The target is a phage tail tube protein from Phenylobacterium sp., or possibly one domain of it. The site spans several strands and neighbouring loops, including stretches near both ends of the chain.

Target sequence: MADVGIIEGEKLLILIGNGATTEVFTHPCLINMARSLSFVTNMTETEVPDCDNPSLPAKIVRKAKSIDFTISGTGKVDKTSVFAYIQWLQSAAPKNAKIRQNETGANGGWEGVGKLLLKDFDVSGDRGDYQEVTLTLVPAGVFNWTANP

The starting binder is a helical, 93-residue miniprotein: NEILKILIEAIEELLEALESDDEDEEEIAEFFTQLIMIYYILFNKYGYNKKDAESFLNILEEYIEIAEKEGADPDFIKEVEKVKKLVEAKINQ

Folding the sequences together gives this model.
């Protein structure tokens, strides 16, 4: 059973940091056509034998152990931007990031701050100066989620 | 809506764990706060009815009472209080 909560829309910003001393966060053009944030719950199931009556069937205990997410994005970009993301994929280094529903808190806005890894990066369609890209980002550690002011 | 049901059930179970004087109370409180925020995010996306919002508010109030009693990190309590105010505002529209 896949338990997925999906957030989409133009107000969803995926802000990637540039690593500078005064860090600048920008939503990359590589995901300017479509993007989604998918929350997934991870549950554990444990069979617990009945110690008093071992002949009875084991009972199933379920607990939510973690919540993960993935970010999927698509876009069309120039070849220079593609190279930077190939380098990121090869480095396997996390980058500072902010995931933002760009509204006020009163209008349901929120932000998550943490680090992201580039998991998948696919390039297709090479007609002229622009390429179609698809990417997947995953968390590298804990994200701090807050409601916007 | 299936993920919202799973999340609220997990949140209720964690509230019970917080009352049990488990040595992992700080870890449980951190995970609880993460679940609360993710529930709030998805709650805003999928919409709400007044009954579900009131149920969520009751859970937030109970958490704050337990967390203050147990001396949880004030930053967790402040964030949950902010969410409580936002949900209250939605009910009163």
């Amino acid at each position: 059973m896949a338990d997925v909560g999906i957030i989409e829309g133009e107000k969803l910003l995926i802000l990637i940091g540039n690593g500078a001393t005064t860090e600048v966060f920008t939503h990359p053009c590589l995901i300017n056509m479509a993007r989604s944030l998918s929350f997934v719950t991870n549950m554990t199931e444990t069979e617990v034998p009945d110690c008093d009556n071992p002949s009875l069937p084991a009972k199933i205990v379920r607990k939510a152990k973690s919540i993960d997410f993935t970010i999927s994005g698509t876009g069309k970009v120039d070849k220079t931007s593609v190279f930077a993301y190939i380098q990121w994929l090869q480095s396997a280094a996390p980058k500072n990031a902010k995931i933002r529903q760009n509204e006020t808190g009163a209008n349901g806005g929120w932000e998550g701050v943490g680090k992201l890894l580039l998991k998948d990066f696919d390039v297709s369609g090479d007609r002229g100066d622009y390429q179609e890209v698809t990417l997947t980002l995953v968390p590298a550690g804990v994200f701090n989620w807050t409601a916007n002011p | 809506n299936e993920i919202l049901k799973i999340l609220i059930e997990a949140i209720e179970e964690l509230l019970e764990a917080l009352e049990s004087d488990d040595e992992d109370e700080e870890e449980i409180a951190e995970f609880f706060t993460q679940l609360i925020m993710i529930y709030y995010i998805l709650f805003n996306k999928y919409g709400y009815n007044k009954k579900d919002a009131e149920s969520f508010l009751n859970i937030l109030e109970e958490y704050i009472e337990i967390a203050e009693k147990e001396g949880a990190d004030p930053d967790f309590i402040k964030e949950v209080e902010k969410v409580k105010k936002l949900v209250e505002a939605k009910i009163n529209q």

All structures and binding outcomes here are computed, and none has been measured. Each round edits the current lead, the best design so far, and only edits that produce a new lead carry forward.

## Round 1

Carrying asparagine in place of Gln34, and arginine in place of both Glu79 and Lys82, the binder is predicted to bind more strongly than the starting design, and becomes the current lead.

Asn34, on helix 2, settles against target Trp145. On helix 4, Arg79 keeps touching target Thr146 but loses a backbone hydrogen bond, while Arg82 shifts its own from target Ala147 to Asn148 and reaches Pro149. Any of the three could be responsible.

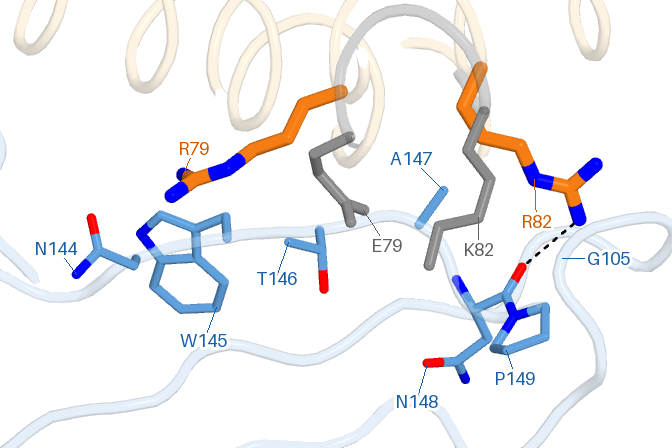
Arginines at 79 and 82 beside target Trp145 to Pro149, with old side chains gray, new ones orange and target residues blue. Here and below, any dashes link polar atoms that lie close in one sampled model; the text counts only contacts that most of the models share.

## Round 2

In terms of binding, leucine in place of Phe31, methionine in place of Ile41 and phenylalanine in place of Leu86 presumably make the binder far inferior to the current lead.

Ile41 had nestled among target Ile7, Phe39, Trp110 and Trp145. The variant has no reliable pose, so the cause is unclear.

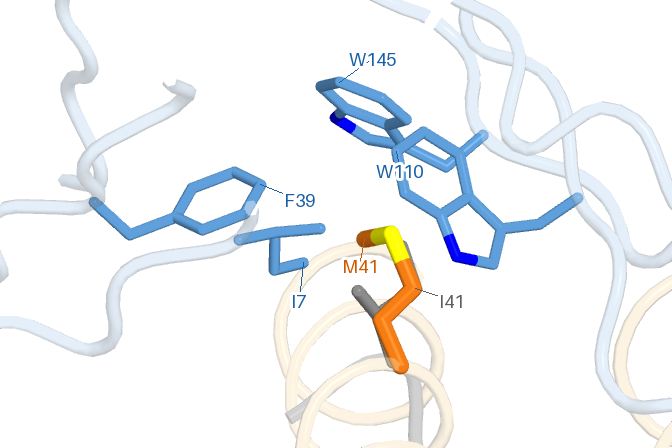
Methionine replacing Ile41, with target Ile7, Phe39, Trp110 and Trp145.

## Round 3

Methionine in place of Ala10 and Asn44, with serine in place of Leu60, versus the current lead: about equivalent in predicted binding.

Met10 reaches target Thr41, but Met44 only grazes target Gly108, and position 60 stays off the interface. The binder's Arg82 loses target Pro149, perhaps offsetting any gain. The lead stands.

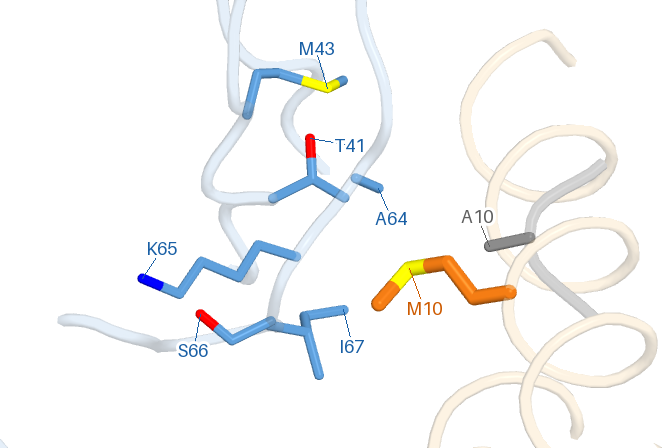
Methionine replacing Ala10, near target Thr41, Met43 and Lys65.

## Round 4

For phenylalanine in place of Ile3 and Leu42, with glutamate in place of Ile6, predicted binding is higher, giving a new lead.

Phe3 extends from target Asp3 and Val4 to Gly5 and Phe39. Phe42 adds target Ile6 and Ile7 to Gly5 and Phe39. Broad rings plausibly suit the space left by a glycine, outweighing Glu6's like charge near target Asp3.

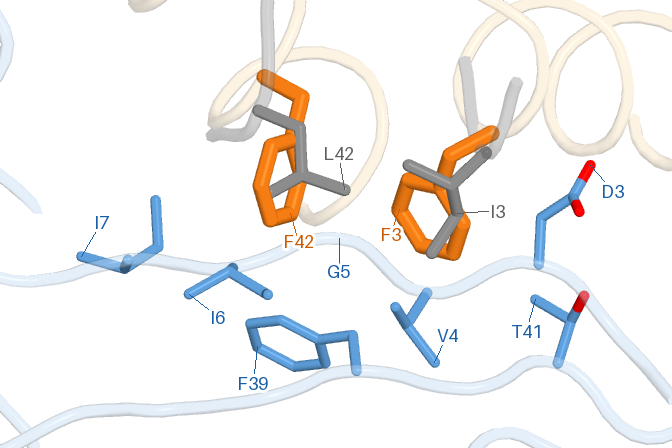
Phenylalanines at 3 and 42, with target Asp3 to Ile7 and Phe39.

## Round 5

The computed effect of serine in place of Glu2, valine in place of Ile41 and lysine in place of Leu86 is a large reduction in binding.

No dependable pose emerges. Valine may underfill the space by target Ile7, Trp110 and Trp145, and lysine brings charge where leucine met target Gly105.

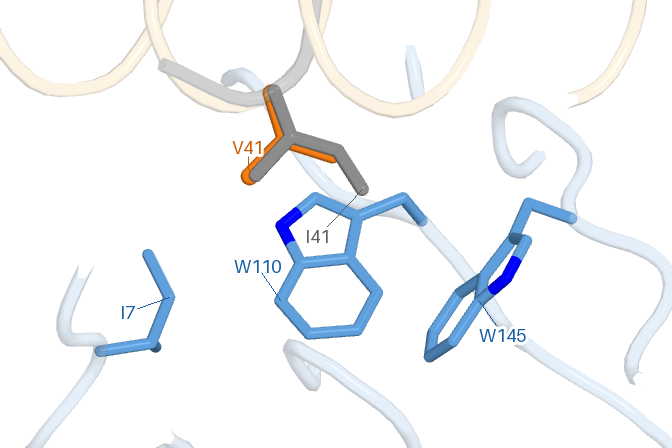
Valine replacing Ile41, overlaid on the earlier pose beside target Ile7, Trp110 and Trp145.

## Round 6

Carrying glutamine in place of Glu6 and Glu30, and methionine in place of Asn44, the binder forms a weaker modelled interaction than the current lead.

Gln6 trades the repulsion from target Asp3 for a hydrogen bond to Thr41 and contact with Met43. Met44 rests on target Gly108, and position 30 stays peripheral. These seemingly helpful contacts don't explain the loss.

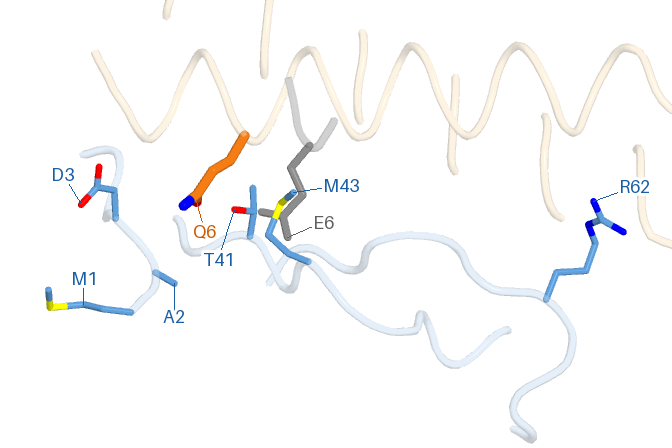
Glutamine replacing Glu6, near target Asp3, Thr41 and Met43.

## Round 7

Histidine in place of Glu2 and Met37, with tryptophan in place of Ile38, presumably makes the binder far inferior at binding.

Ile38 had fitted between target Phe39, Ile67 and Trp145, and Met37 lay along Trp145 to Ala147. Tryptophan may be too bulky here, though the pose is too uncertain to tell.

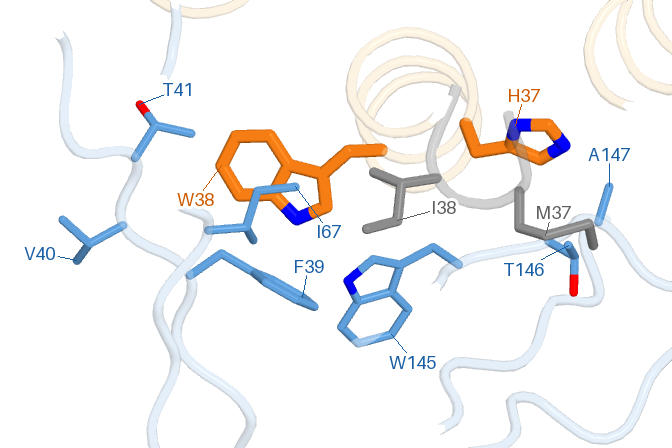
Trp38 and His37, with target Phe39, Ile67 and Trp145 to Ala147.

## Round 8

Valine in place of Phe3, lysine in place of Glu6 and tryptophan in place of Phe31, versus the current lead: much weaker in prediction.

Val3 holds only target Val4, giving up Asp3, Gly5 and Phe39. Lys6 finds no steady partner, and Trp31 keeps target Ser66 but loses Ile67. Reduced nonpolar packing is a likely cause.

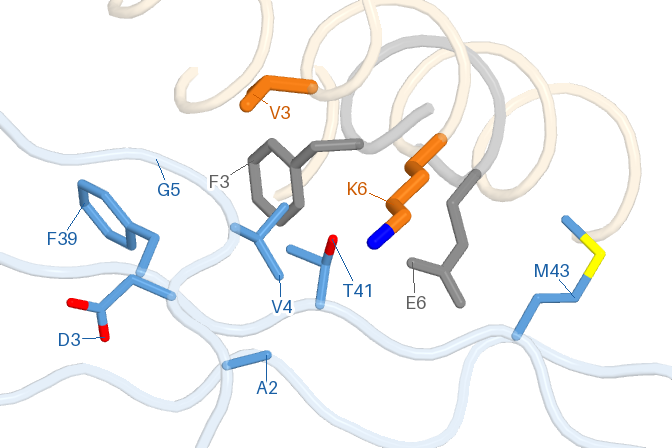
Val3 and Lys6, near target Asp3, Val4, Gly5 and Phe39.

## Round 9

For lysine in place of Phe3, tyrosine in place of Ile41 and valine in place of Leu86, predicted binding is far lower.

The model cannot place this binder with confidence. Lysine's charge and tyrosine's bulk and hydroxyl may both sit badly at the nonpolar spots around target Phe39 and Trp110.

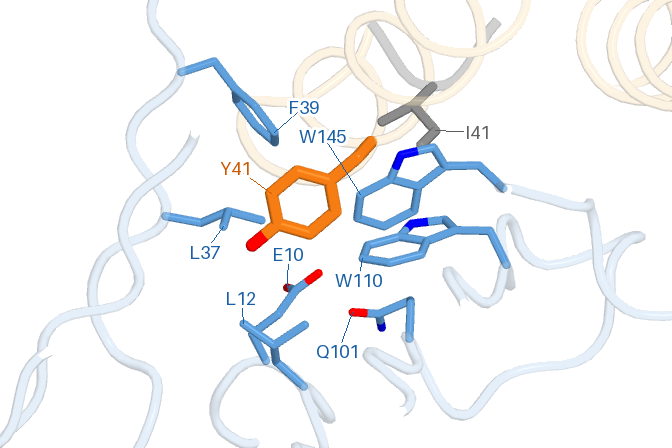
Tyrosine replacing Ile41, near target Phe39, Trp110 and Trp145.

## Round 10

The expected effect of tyrosine in place of Phe3, alanine in place of Leu35 and glutamine in place of Arg82 is a large drop in binding.

Tyr3 keeps the ring's contacts, adding target Val40 and a hydrogen bond to Thr41. Gln82 bonds to the target backbone but loses Pro149. Ala35 nearly lets go of target Ile67, a loss the new hydrogen bonds may not repay.

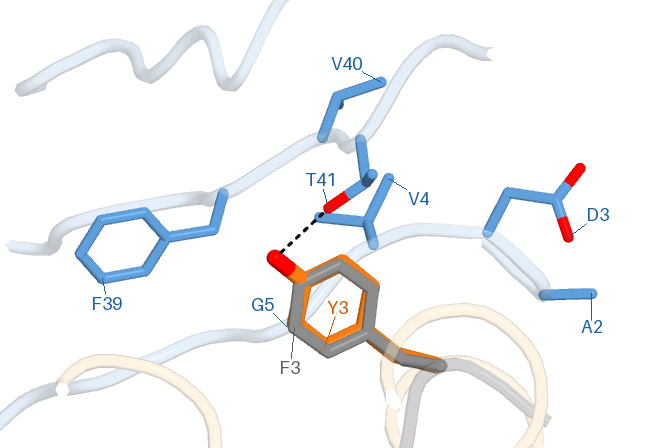
Tyrosine replacing Phe3, with target Asp3 to Gly5 and Phe39 to Thr41.

## Round 11

Carrying tyrosine in place of Phe3 and Phe42, and aspartate in place of Glu13, the binder is predicted to interact far more weakly.

Glu13 was marginal, while both rings covered target Gly5 and Phe39. Burying hydroxyls there could be costly, but no trustworthy pose confirms it.

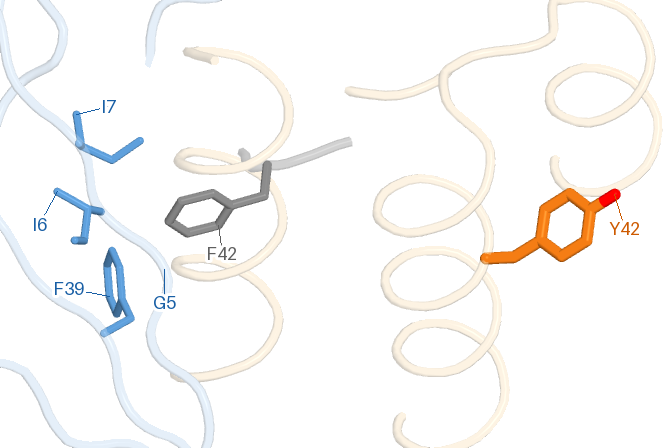
Tyrosine replacing Phe42, overlaid on the earlier pose beside target Gly5 to Ile7 and Phe39.

## Round 12

In terms of binding, valine in place of Met37, methionine in place of Ile41 and phenylalanine in place of Leu86 presumably make the binder superior. It takes the lead.

Met41 adds target Phe39 to Ile7, Trp110 and Trp145. Phe86 spreads from target Gly105 to Ala106 and Ala147. The smaller Val37 releases target Ala147, which the binder's Tyr40 now touches while hydrogen-bonding to Gly105's backbone.

Met41 and Phe86 also appeared in round 2, so context evidently matters: that variant had Leu31, kept Met37 and lacked round 4's edits.

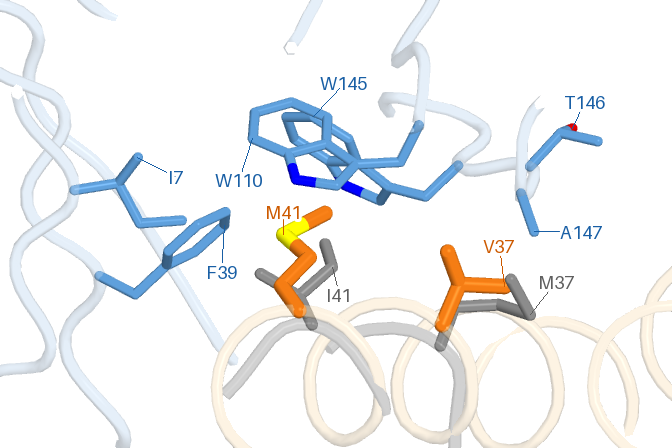
Met41 and Val37, with target Ile7, Phe39, Trp110 and Trp145 to Ala147.

## Round 13

Methionine in place of Ala10, versus the current lead: stronger in prediction, and carried forward.

Alanine hardly reached the target, whereas methionine lies against its Thr41, Lys65 and Ser66, and the binder's Glu13 gains a salt bridge with Lys65. This lone edit earns the credit. In round 3, other edits or the earlier lead may have masked its benefit.

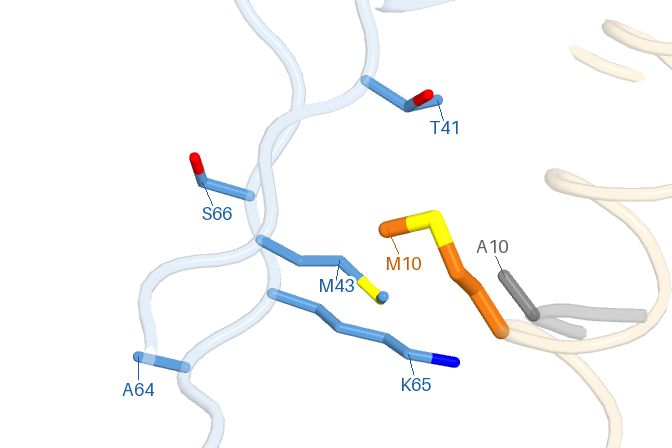
Methionine replacing Ala10, with target Thr41, Lys65 and Ser66.

## Round 14

For leucine in place of Met41, computed binding is much lower.

Leucine keeps target Ile7 and Trp110 but loses Phe39 and Trp145. With nothing else edited, this suggests that hydrophobicity alone is insufficient: methionine's longer, unbranched chain seems to fit this pocket better.

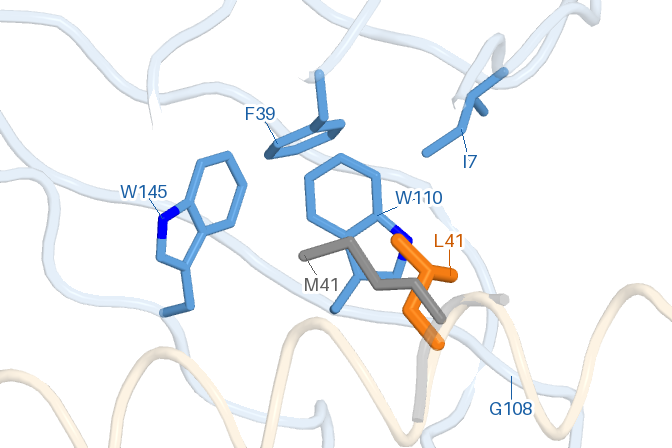
Leucine replacing Met41, among target Ile7, Phe39, Trp110 and Trp145.

## Round 15

The predicted effect of serine in place of Glu2, valine in place of Leu18 and glutamate in place of Lys51 is roughly neutral, so the lead stands.

Ser2 swaps a like-charge encounter with target Asp3 for a hydrogen bond, perhaps too exposed to count for much. Positions 18 and 51 make no steady target contact.

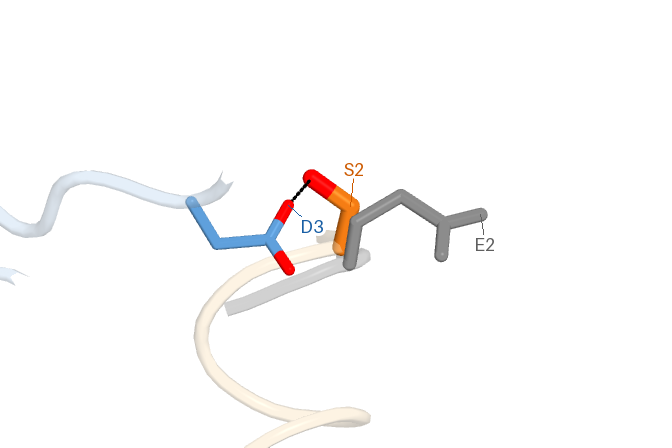
Serine replacing Glu2, beside target Asp3.

## Round 16

Carrying asparagine in place of Glu2, and lysine in place of Glu6 and Arg79, the binder about matches the current lead in modelled binding and does not replace it.

Asn2 hydrogen-bonds to target Asp3, and Lys6 leaves target Thr41 for a salt bridge with Asp3. Lys79 gains a bond to target Asn144 but loses Thr146. Losses elsewhere, including the binder's Met41 leaving target Ile7, may cancel the gains.

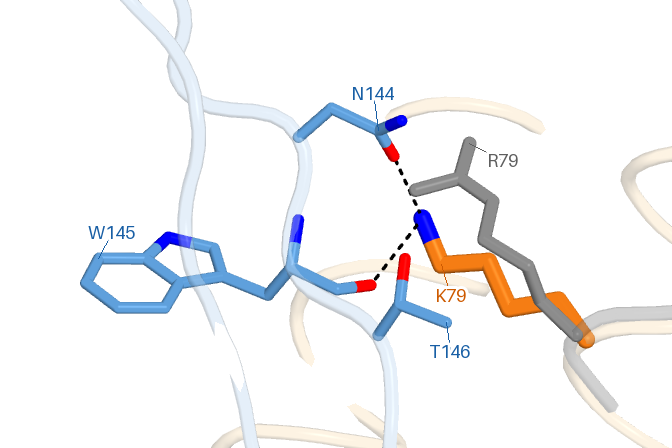
Lysine replacing Arg79, beside target Asn144 to Thr146.

## Round 17

Histidine in place of Met41, leucine in place of Phe42 and tyrosine in place of Phe86 presumably leave the binder far inferior at binding.

The pose shifts. His41 hydrogen-bonds to target Gly108 and Trp110 but abandons Phe39 and Trp145, while Leu42 retains only target Ile7. Tyr86 adds a bond to target Asn148's backbone. Polar gains apparently cannot replace the central packing.

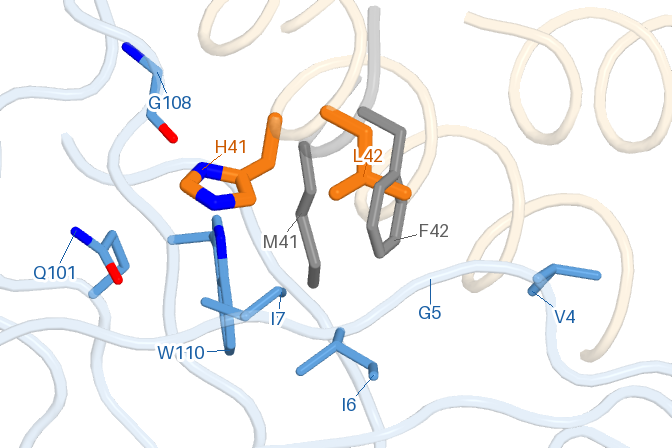
His41 and Leu42, near target Gly5 to Ile7, Gly108 and Trp110.

## Round 18

Methionine in place of Phe3, with phenylalanine in place of Asn34 and Tyr40, versus the current lead: far weaker in prediction.

No convincing pose is found. In the lead, Asn34 hydrogen-bonds to target Asn144 and the backbones of Phe143 and Trp145, and Tyr40 to the backbone of Gly105. Phenylalanine's side chain can make none of these bonds, which may explain the loss.

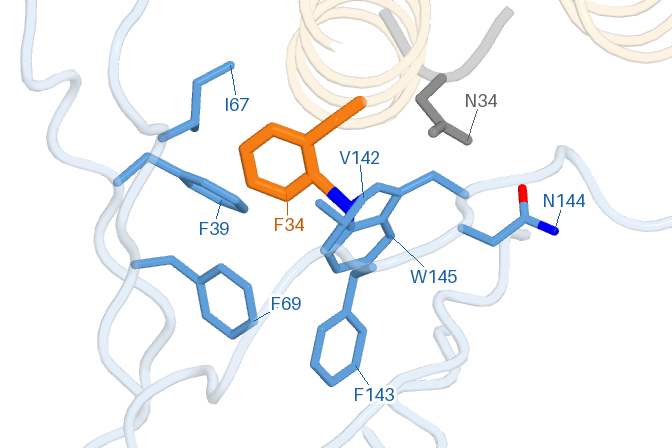
Phenylalanine replacing Asn34, near target Val142 to Trp145.

## What this target wants

The best design comes from round 13 and is predicted to bind far better than the start, with a confidently modelled interface.

Final sequence: NEFLKELIEMIEELLEALESDDEDEEEIAEFFTNLIVIYYMFFNKYGYNKKDAESFLNILEEYIEIAEKEGADPDFIKRVERVKKFVEAKINQ

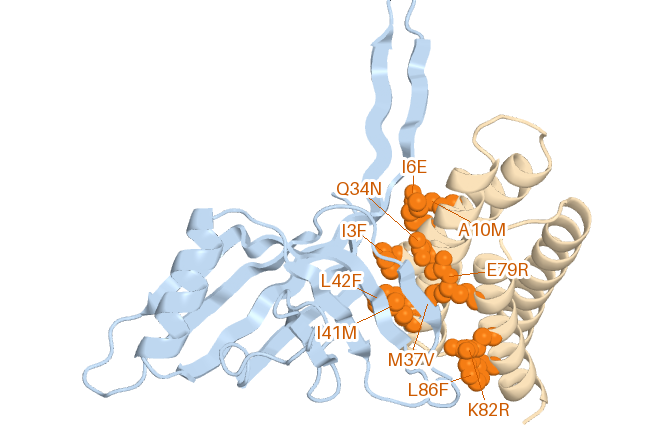
The final complex, target pale blue and binder pale orange, with side chains that differ from the start as orange spheres.

The predictions favor a closely fitted nonpolar core on helix 2: Met41 among target Ile7, Phe39, Trp110 and Trp145, with Ile38 alongside, Leu35 on target Ile67 and a compact Val37. They favor phenylalanines at binder positions 3 and 42 over target Gly5 and Phe39, another at 86 by target Gly105, and methionine at 10 reaching target Thr41 and Lys65.

Around that core, the favored design uses Asn34, Tyr40, Arg79 and Arg82 to hydrogen-bond to the target's backbone, and Glu13 to pair with its Lys65. Only Met10 and Met41 were tested by single edits, so the other preferences are less certain.

The predictions argue against leucine at 41 and, more tentatively, against shrinking, greatly enlarging or adding polarity to the core side chains. Improving the charge match with target Asp3 brings no clear predicted gain.